Client: The target is a cytosolic protein from Lacticaseibacillus.

Target sequence: METYNDVLKLLKRYGTYVHLGKRLYDMELVAIELDRLHKTGLLENSDYARAKIILNHAHEEEVRNPLKLTTRRKDTDDR

Starting nanobody: QVQLVESGGGLVQPGGSLRLSCAASGSTYITLVSGWYRQAPGKQRELVAHITLLGYTEYADSVKGRFTISRDNAKNTVYLQMNSLKPEDTAVYYCNEERVERRGGIYGPVDEYDSWGQGTQVTVSS

This is the structural model for those sequences.
């Protein structure tokens, strides 16, 4: 298990599918689901630890440009 | 059904501070992001700040270093602390949220359309 897509495949094996189309939001839901599977005992510690490392790295890369918020300077949610 | 209620606006002098609150009630859904928006007369509504599910924040350039968004999960309330207020910050401020539900391991959107409340007026003037 080496990539973010491998983490998604892991979740799919446990019956979880996360694909809302907004990559940052998907990654945050994936984090919530990994924690849930671990707390319930369904996900072993080694898989959880590896998946969290991969996910944290991918999340950091996604948030590294905090000014993306302003790229649609005139768009609103009520369109 | 979730209701969002904005409060904390008012009239302040330049350089003053206000703390806005956005209280949510009755929600069983997962909130992906909460945001503060503002609309001045004759202008388009603009995003001011947002905070994500895991607490990542982003701000409009015009408010960076002066405004702080935060969340109190115990009170189900999102705040906007506004410091060093300028006349240009005068607007009606609205909160809004993007929500999802989890059904059988699948996450999907709850609403296709967000509605806007009445907002809270912030006026920065002598």
């Amino acid at each position: 298990m080496e990539t973010y897509n491998d983490v998604l495949k892991l979740l799919k094996r446990y019956g979880t599918y996360v694909h809302l189309g907004k990559r940052l939001y998907d990654m945050e839901l994936v984090a919530i689901e990994l924690d849930r599977l671990h707390k319930t005992g369904l996900l072993e510690n080694s898989d959880y630890a590896r998946a969290k490392i991969i996910l944290n790295h991918a999340h950091e890369e996604e948030v590294r440009n905090p000014l993306k918020l302003t790229t649609r300077r005139k768009d609103t949610d009520d369109r | 059904q979730v209701q969002l209620v904005e409060s904390g606006g008012g009239l302040v002098q330049p350089g003053g501070s206000l703390r806005l609150s956005c209280a949510a009630s009755g929600s069983t859904y997962i909130t992906l992001v909460s945001g503060w928006y503002r609309q001045a007369p004759g202008k388009q509504r603009e995003l001011v700040a947002h905070i994500t599910l895991l607490g990542y924040t982003e701000y409009a350039d015009s408010v960076k270093g002066r405004f702080t968004i935060s969340r109190d999960n115990a009170k189900n309330t999102v705040y906007l602390q506004m410091n060093s207020l300028k006349p240009e910050d005068t607007a009606v401020y609205y909160c809004n949220e993007e929500r999802v539900e989890r059904r059988g391991g699948i996450y999907g959107p709850v609403d296709e359309y967000d509605s806007w409340g009445q907002g809270t007026q912030v006026t920065v003037s002598s």

Consultant: All structures and binding effects here are inferred by computation, not observed in experiments.

Client: What does the binder replacement L54D do?

Consultant: Numbered sequentially along the chain, L54 lies in CDR2. It rests against the target's E28 and hydrogen bonds to it through the backbone. The replacement is predicted to be damaging, and the starting design remains the parent. No reliable binding pose emerges for the mutant. Aspartate probably suits this spot poorly because it brings a negative charge beside a glutamate.

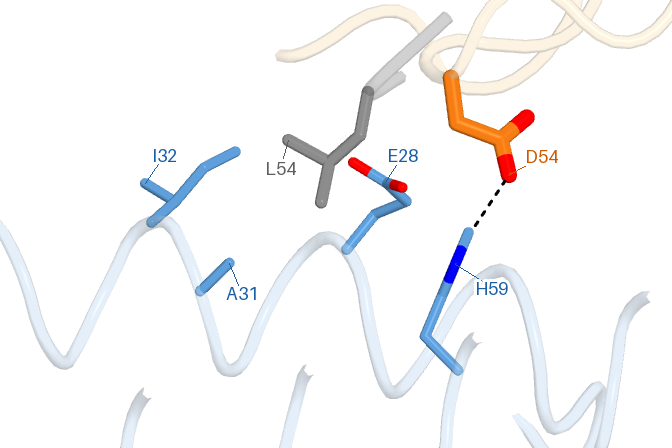
L54D near the target's E28, A31, I32 and H59, with the old side chain gray, the new one orange and target residues blue. Only one of the repeated predictions is pictured each time, with dashes for its possible hydrogen bonds; the discussion ignores those that don't recur across predictions.

Client: What about Y59F, also in CDR2?

Consultant: The binder's Y59 only grazes the target's L69. The replacement is predicted to be tolerated, without a gain, so the parent stays. F59 has no consistent contact with the target, which suggests that the tyrosine hydroxyl contributes little.

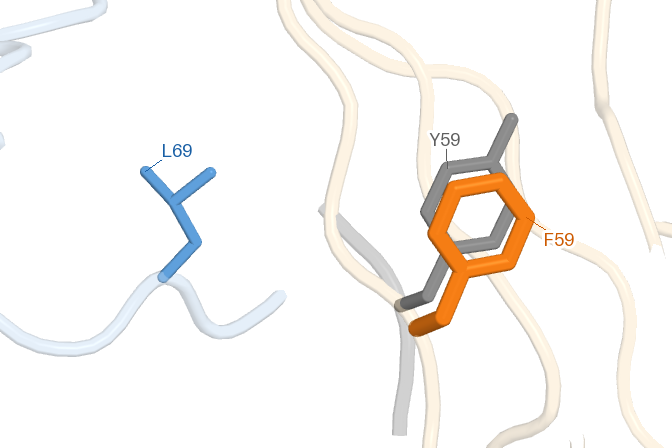
Y59F with the target's L69.

Client: And Y56V/P109Y?

Consultant: Y56 in CDR2 lies against the target's V63, while P109 in CDR3 just brushes its L20. This mutant comes out far ahead in the prediction and becomes the parent.

V56 contacts both L24 and V63, and Y109 settles against L20. The pose moves, bringing the binder's L54 onto the target's H59 and its Y107 onto T16. Meanwhile the binder's L32 leaves L20, and its L53 stops packing against E28. Compact valine may fit better between the hydrophobic helix residues, and tyrosine may cover L20 better than proline can. Since they arrive together, neither can be given the credit alone.

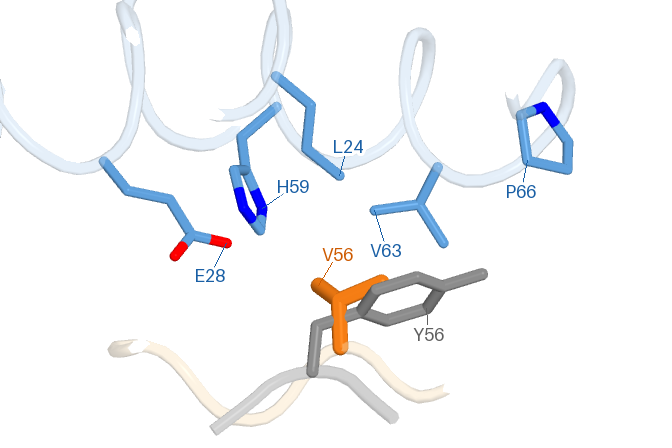
Y56V among the target's L24, E28, H59, V63 and P66.

Client: What happens if that tyrosine is enlarged, with Y109W?

Consultant: Y109 leans on the target's L20. Tryptophan comes out level in the prediction, and the parent keeps tyrosine. W109 retains the L20 contact, reaches the target's Y25 and hydrogen bonds to the backbone of L20. Either aromatic side chain seems to cover the leucine adequately, and the added contacts bring no evident benefit.

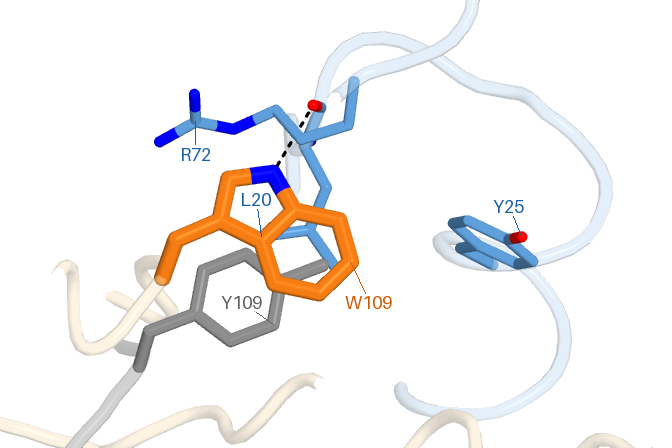
Y109W beside the target's L20, Y25 and R72.

Client: How does G105V/Y107W fare?

Consultant: Both CDR3 residues form backbone-to-backbone hydrogen bonds with the target's Y17. Y107 also sits against T16, V18, L29 and E33, and hydrogen bonds to E33. The pair is predicted to be damaging and is not carried forward.

The hydrogen bonds at both positions survive, and V105 touches the target's G15, but W107 lacks the T16 and V18 contacts. As the pose shifts, the binder's L32 and V100 both come off the target's L29. The binder's R102 gives up its salt bridge to E33 and gains a hydrogen bond to the G15 backbone. Added bulk may unseat the loop, though either replacement could be responsible.

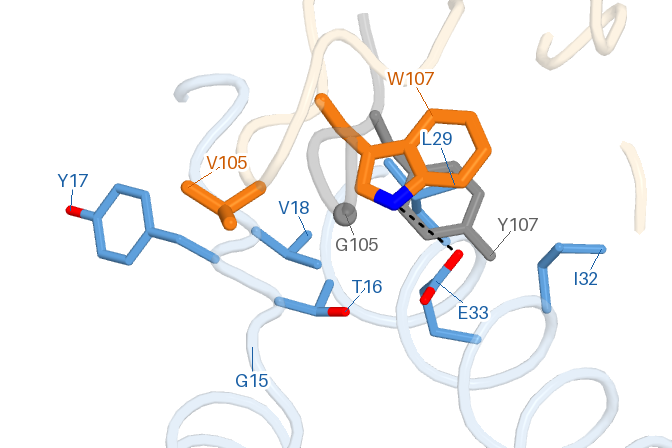
G105V/Y107W with the target's G15, T16, Y17, V18, L29, I32 and E33.

Client: What does L54Y do?

Consultant: In this parent, L54 touches the target's E28 and H59 and has its backbone hydrogen bond to E28. Tyrosine is predicted to be tolerated but no better, so leucine stays. Y54 keeps both interactions with E28 and trades H59 for A31. Elsewhere, the binder's I30 meets the target's L29 and I32, and its T52 meets Y25. Taken with the aspartate result, this suggests that the position accepts different large, uncharged side chains but not a short acidic one.

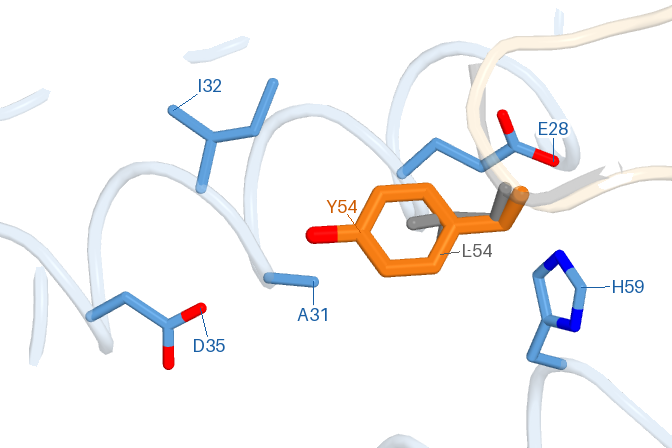
L54Y near the target's E28, A31, I32, D35 and H59.

Client: And L32I, in CDR1?

Consultant: The binder's L32 nestles against the target's Y25 and L29. Isoleucine is predicted to be advantageous, and this mutant becomes the parent. It touches the same residues, while the binder's I30 gains contact with L29 and its L54 loses contact with H59. Branching closer to the backbone may fit this hydrophobic patch more snugly or steady CDR1, although the contacts alone do not settle the reason.

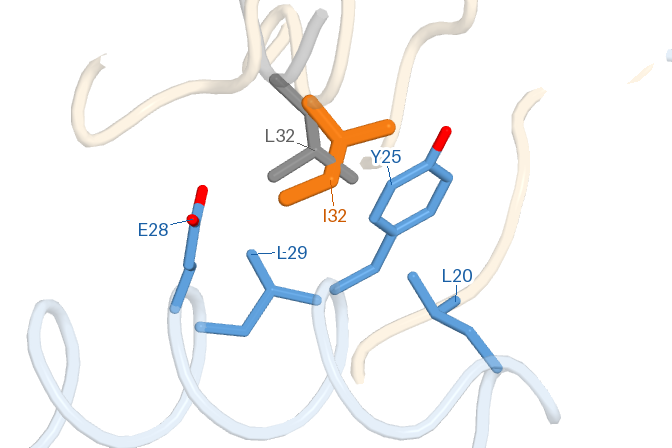
L32I with the target's L20, Y25, E28 and L29.

Client: What comes of L53Y/Y107S?

Consultant: L53 in CDR2 rests on the target's I32 and makes a backbone hydrogen bond to E28. Y107 spans the target's T16, V18, L29 and E33, with hydrogen bonds to E33 and the Y17 backbone. The mutant comes out behind in the prediction, so neither replacement is kept.

Y53 preserves the leucine's contacts, adds A31 and hydrogen bonds to D35. S107, however, only skims G15 and Y17. The pose changes, with the binder's G105 and I106 losing their hold on Y17 and its V100 leaving L29. New contacts form elsewhere, including the binder's Y37 with the target's K74. Losing the ring at 107 plausibly loosens CDR3, but this pair cannot show how much each replacement costs.

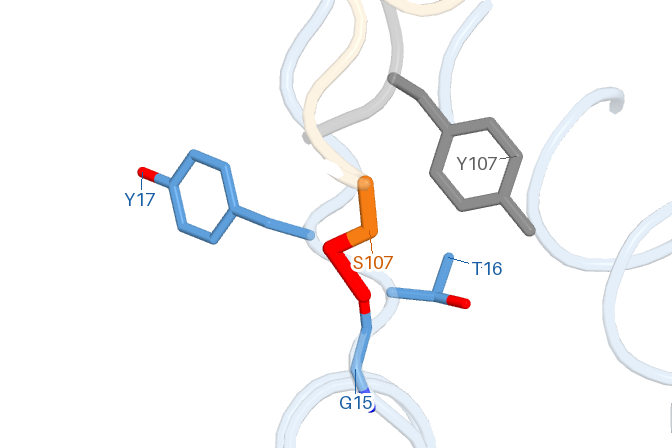
Y107S near the target's G15, T16 and Y17, with the old binder laid onto the new pose.

Client: How about Y29F/S34A?

Consultant: Neither of these CDR1 residues is in steady contact with the target. The prediction puts the mutant level with the parent, which is retained. F29 and A34 make no lasting contact either, so the missing hydroxyls are probably not needed at the interface.

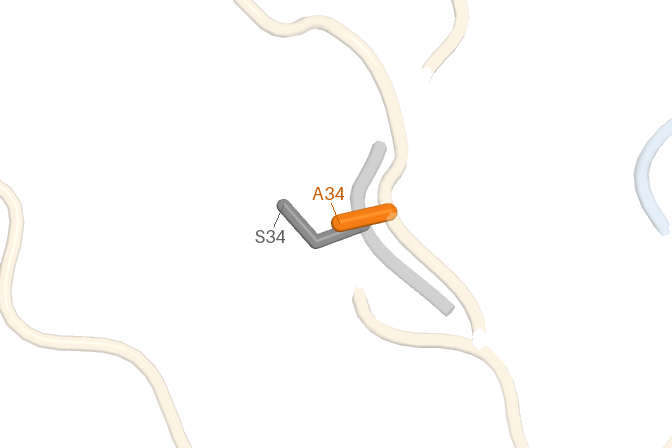
S34A, with no target residue close enough to draw.

Client: And S34A by itself?

Consultant: The parent's S34 does not engage the target. Alone, the replacement is again predicted to be tolerated, and it is not adopted. Alanine also stays clear of the target, so the level result for the pair is unlikely to hide opposing effects.

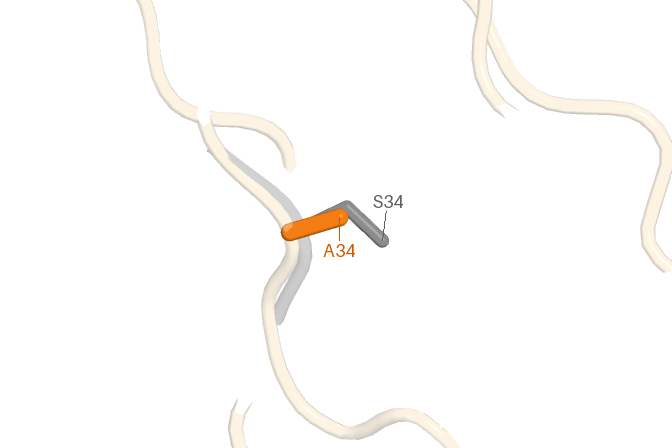
S34A alone, with no target residue in drawing range.

Client: What does R99L do in CDR3?

Consultant: R99 has no stable partner on the target. Leucine makes no appreciable difference to the prediction, and arginine stays. L99 finds no partner either, so neither the charge nor the hydrophobic surface appears to be put to use.

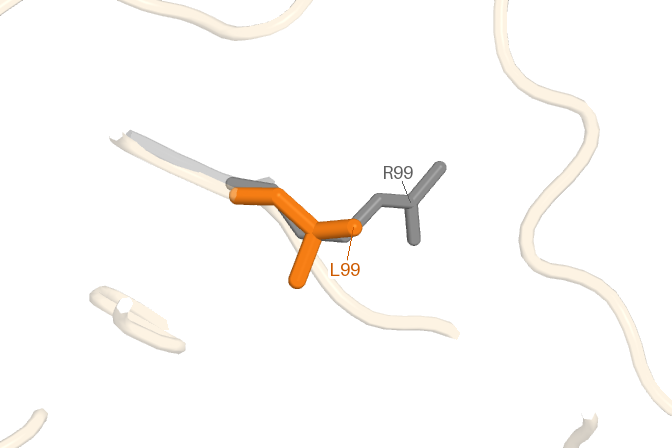
R99L, with no target residue near enough to show.

Client: What about D111E?

Consultant: D111, further along CDR3, makes no persistent target contact. The longer acid is predicted to be neutral, leaving the parent unchanged. The pose shifts, but the extra reach still gives E111 no steady interaction.

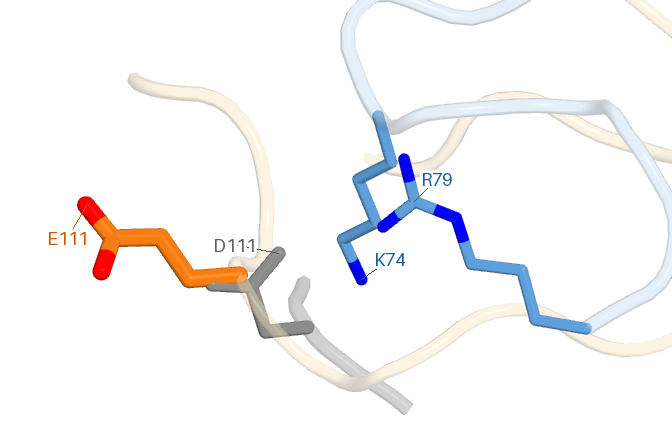
D111E with the target's K74 and R79.

Client: And Y29F/V110A?

Consultant: Both Y29 in CDR1 and V110 in CDR3 lack a regular contact with the target. The pair comes out even with the parent in the prediction and is set aside. F29 and A110 remain unengaged, which probably explains why trimming these side chains matters so little.

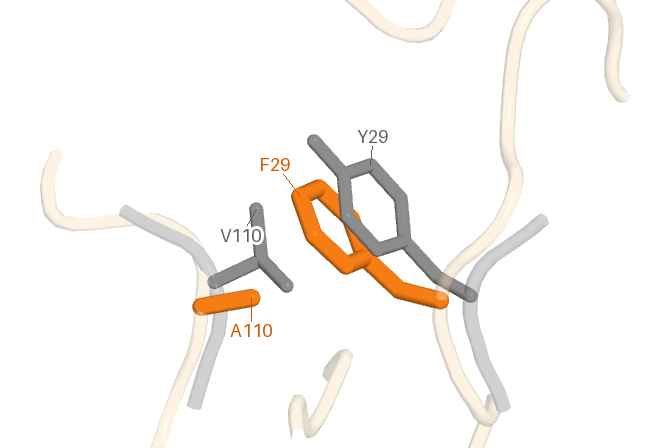
Y29F/V110A, with no target residue close enough to appear.

Client: What does L53Y do on its own?

Consultant: L53 lies against the target's I32, with its backbone bonded to E28. The replacement is predicted to be severely damaging, and the parent keeps leucine.

Y53 holds both contacts, but the D35 hydrogen bond seen in L53Y/Y107S is absent. The binder's I30 moves from the target's L29 to its I32, while the binder's T52 and L54 gain packing against E28 and H59, respectively. These changes do not readily explain so large a loss, though the ring may be too bulky against this helix. The result also means that the earlier pair's decline cannot simply be blamed on Y107S.

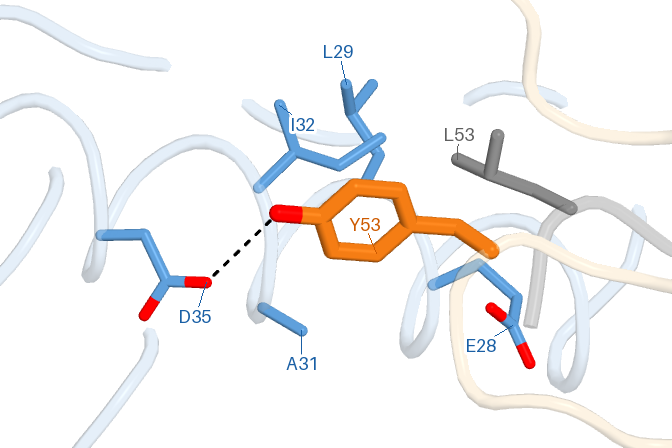
L53Y beside the target's E28, L29, A31, I32 and D35.

Client: How does V56W/E98G turn out?

Consultant: V56 contacts the target's L24 and V63, and E98 in CDR3 lightly touches its Y25. In the prediction this mutant falls behind, so the parent stands. The pose shifts, W56 keeps V63 but exchanges L24 for H59, and G98 has no steady contact. Like the original tyrosine, tryptophan misses L24, which is consistent with a small side chain fitting better here. Glycine could also make CDR3 more flexible, so the cause remains uncertain.

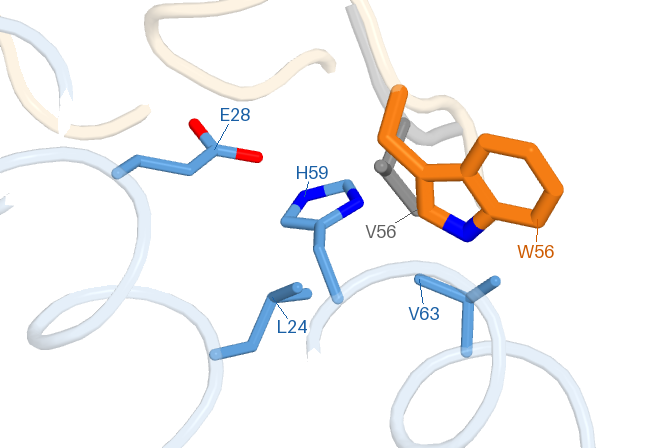
V56W among the target's L24, E28, H59 and V63.

Client: What if the two CDR3 replacements R99L/D111E are combined?

Consultant: Neither R99 nor D111 holds on to the target. Together the replacements are predicted to be tolerated, as each is separately, and the parent stays. The new side chains form no steady contacts, and nothing suggests that they cooperate.

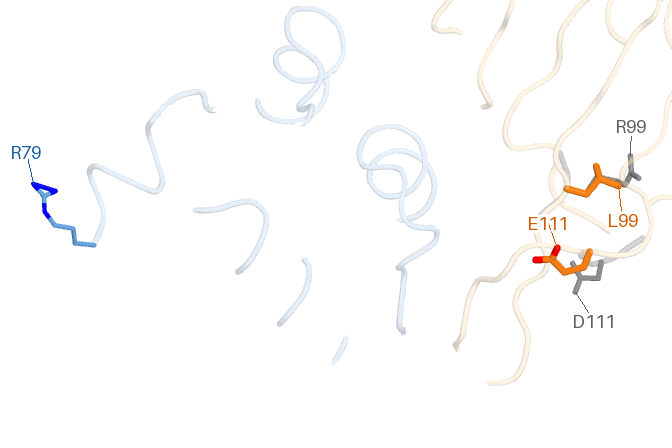
R99L/D111E with the target's R79.

Client: And T57P/R99L?

Consultant: T57 in CDR2, like R99, has no settled contact with the target. Predicted binding is about the same, so the pair is not taken up. Neither new residue engages the target, although the binder's N96 gains a hydrogen bond to the target's K74. The backbone at 57 apparently accommodates proline.

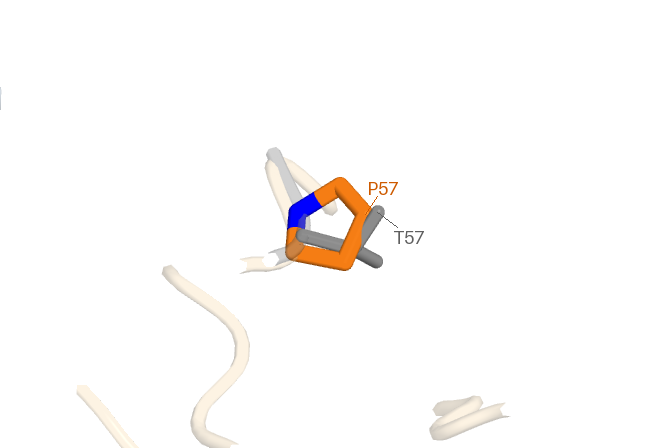
T57P from T57P/R99L, with no target residue close enough to draw.

Client: What about Y29F/T57P?

Consultant: Both Y29 and T57 sit outside the binder's steady contacts. This mutant is predicted to be tolerated, with no advantage over the parent. F29 and P57 stay out of the interface too, which likely accounts for the unchanged result.

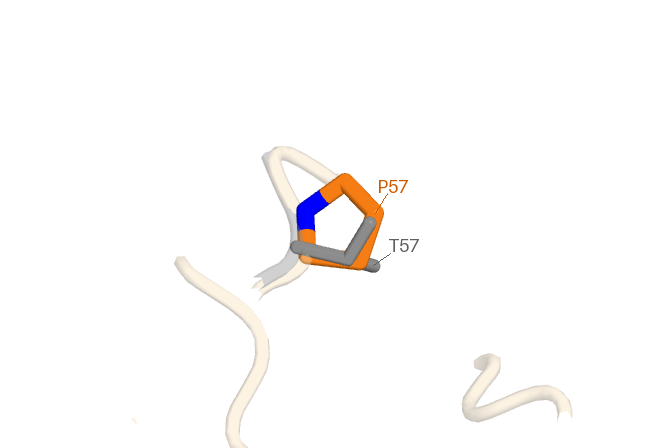
T57P from Y29F/T57P, with no target residue nearby to show.

Client: Which design is best overall?

Consultant: The one carrying L32I/Y56V/P109Y. It comes out far ahead of the starting design in the prediction, with a confidently modelled interface.

Final sequence: QVQLVESGGGLVQPGGSLRLSCAASGSTYITIVSGWYRQAPGKQRELVAHITLLGVTEYADSVKGRFTISRDNAKNTVYLQMNSLKPEDTAVYYCNEERVERRGGIYGYVDEYDSWGQGTQVTVSS

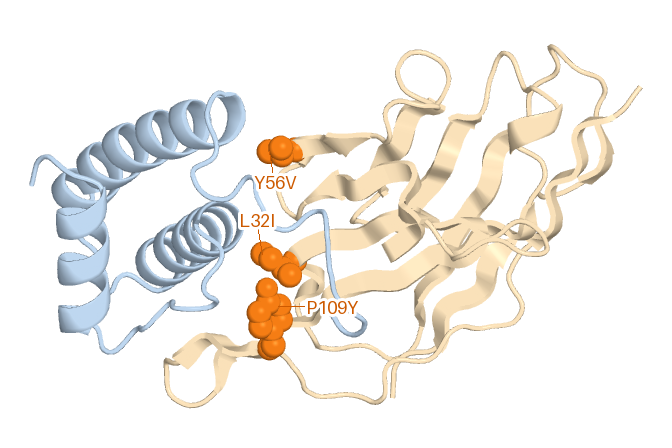
The final complex, with the target pale blue, the binder pale orange and side chains that differ from the start shown as orange spheres.

Client: So what does this target want from a binder?

Consultant: The predictions favor well-fitted hydrophobic cover of the target's L20, Y25 and L29. The binder supplies it through I30, I32, V33, V100 and Y109, with isoleucine preferred to leucine at 32 and tyrosine or tryptophan serving equally at 109.

In CDR2, the modelled interface centers on the target's E28, which takes hydrogen bonds from T52 and the backbones of L53 and L54. The predictions favor leucine at 53 against the target's I32, and leucine or tyrosine at 54. Valine at 56 appears to suit L24 and V63, though it is only assessed alongside other replacements.

In CDR3, the favored design pairs the backbones of G105 and Y107 with the target's Y17, rests I106 on that residue, and engages E33 through R102 and the Y107 side chain.

The predictions argue against aspartate at 54, tyrosine at 53, and the combinations G105V/Y107W, L53Y/Y107S and V56W/E98G. The replacements tried at binder positions 29, 34, 57, 59, 99, 110 and 111 offer no predicted gain. Extra contacts alone are a poor guide here, and the fit of the side chains already meeting the target seems to matter more.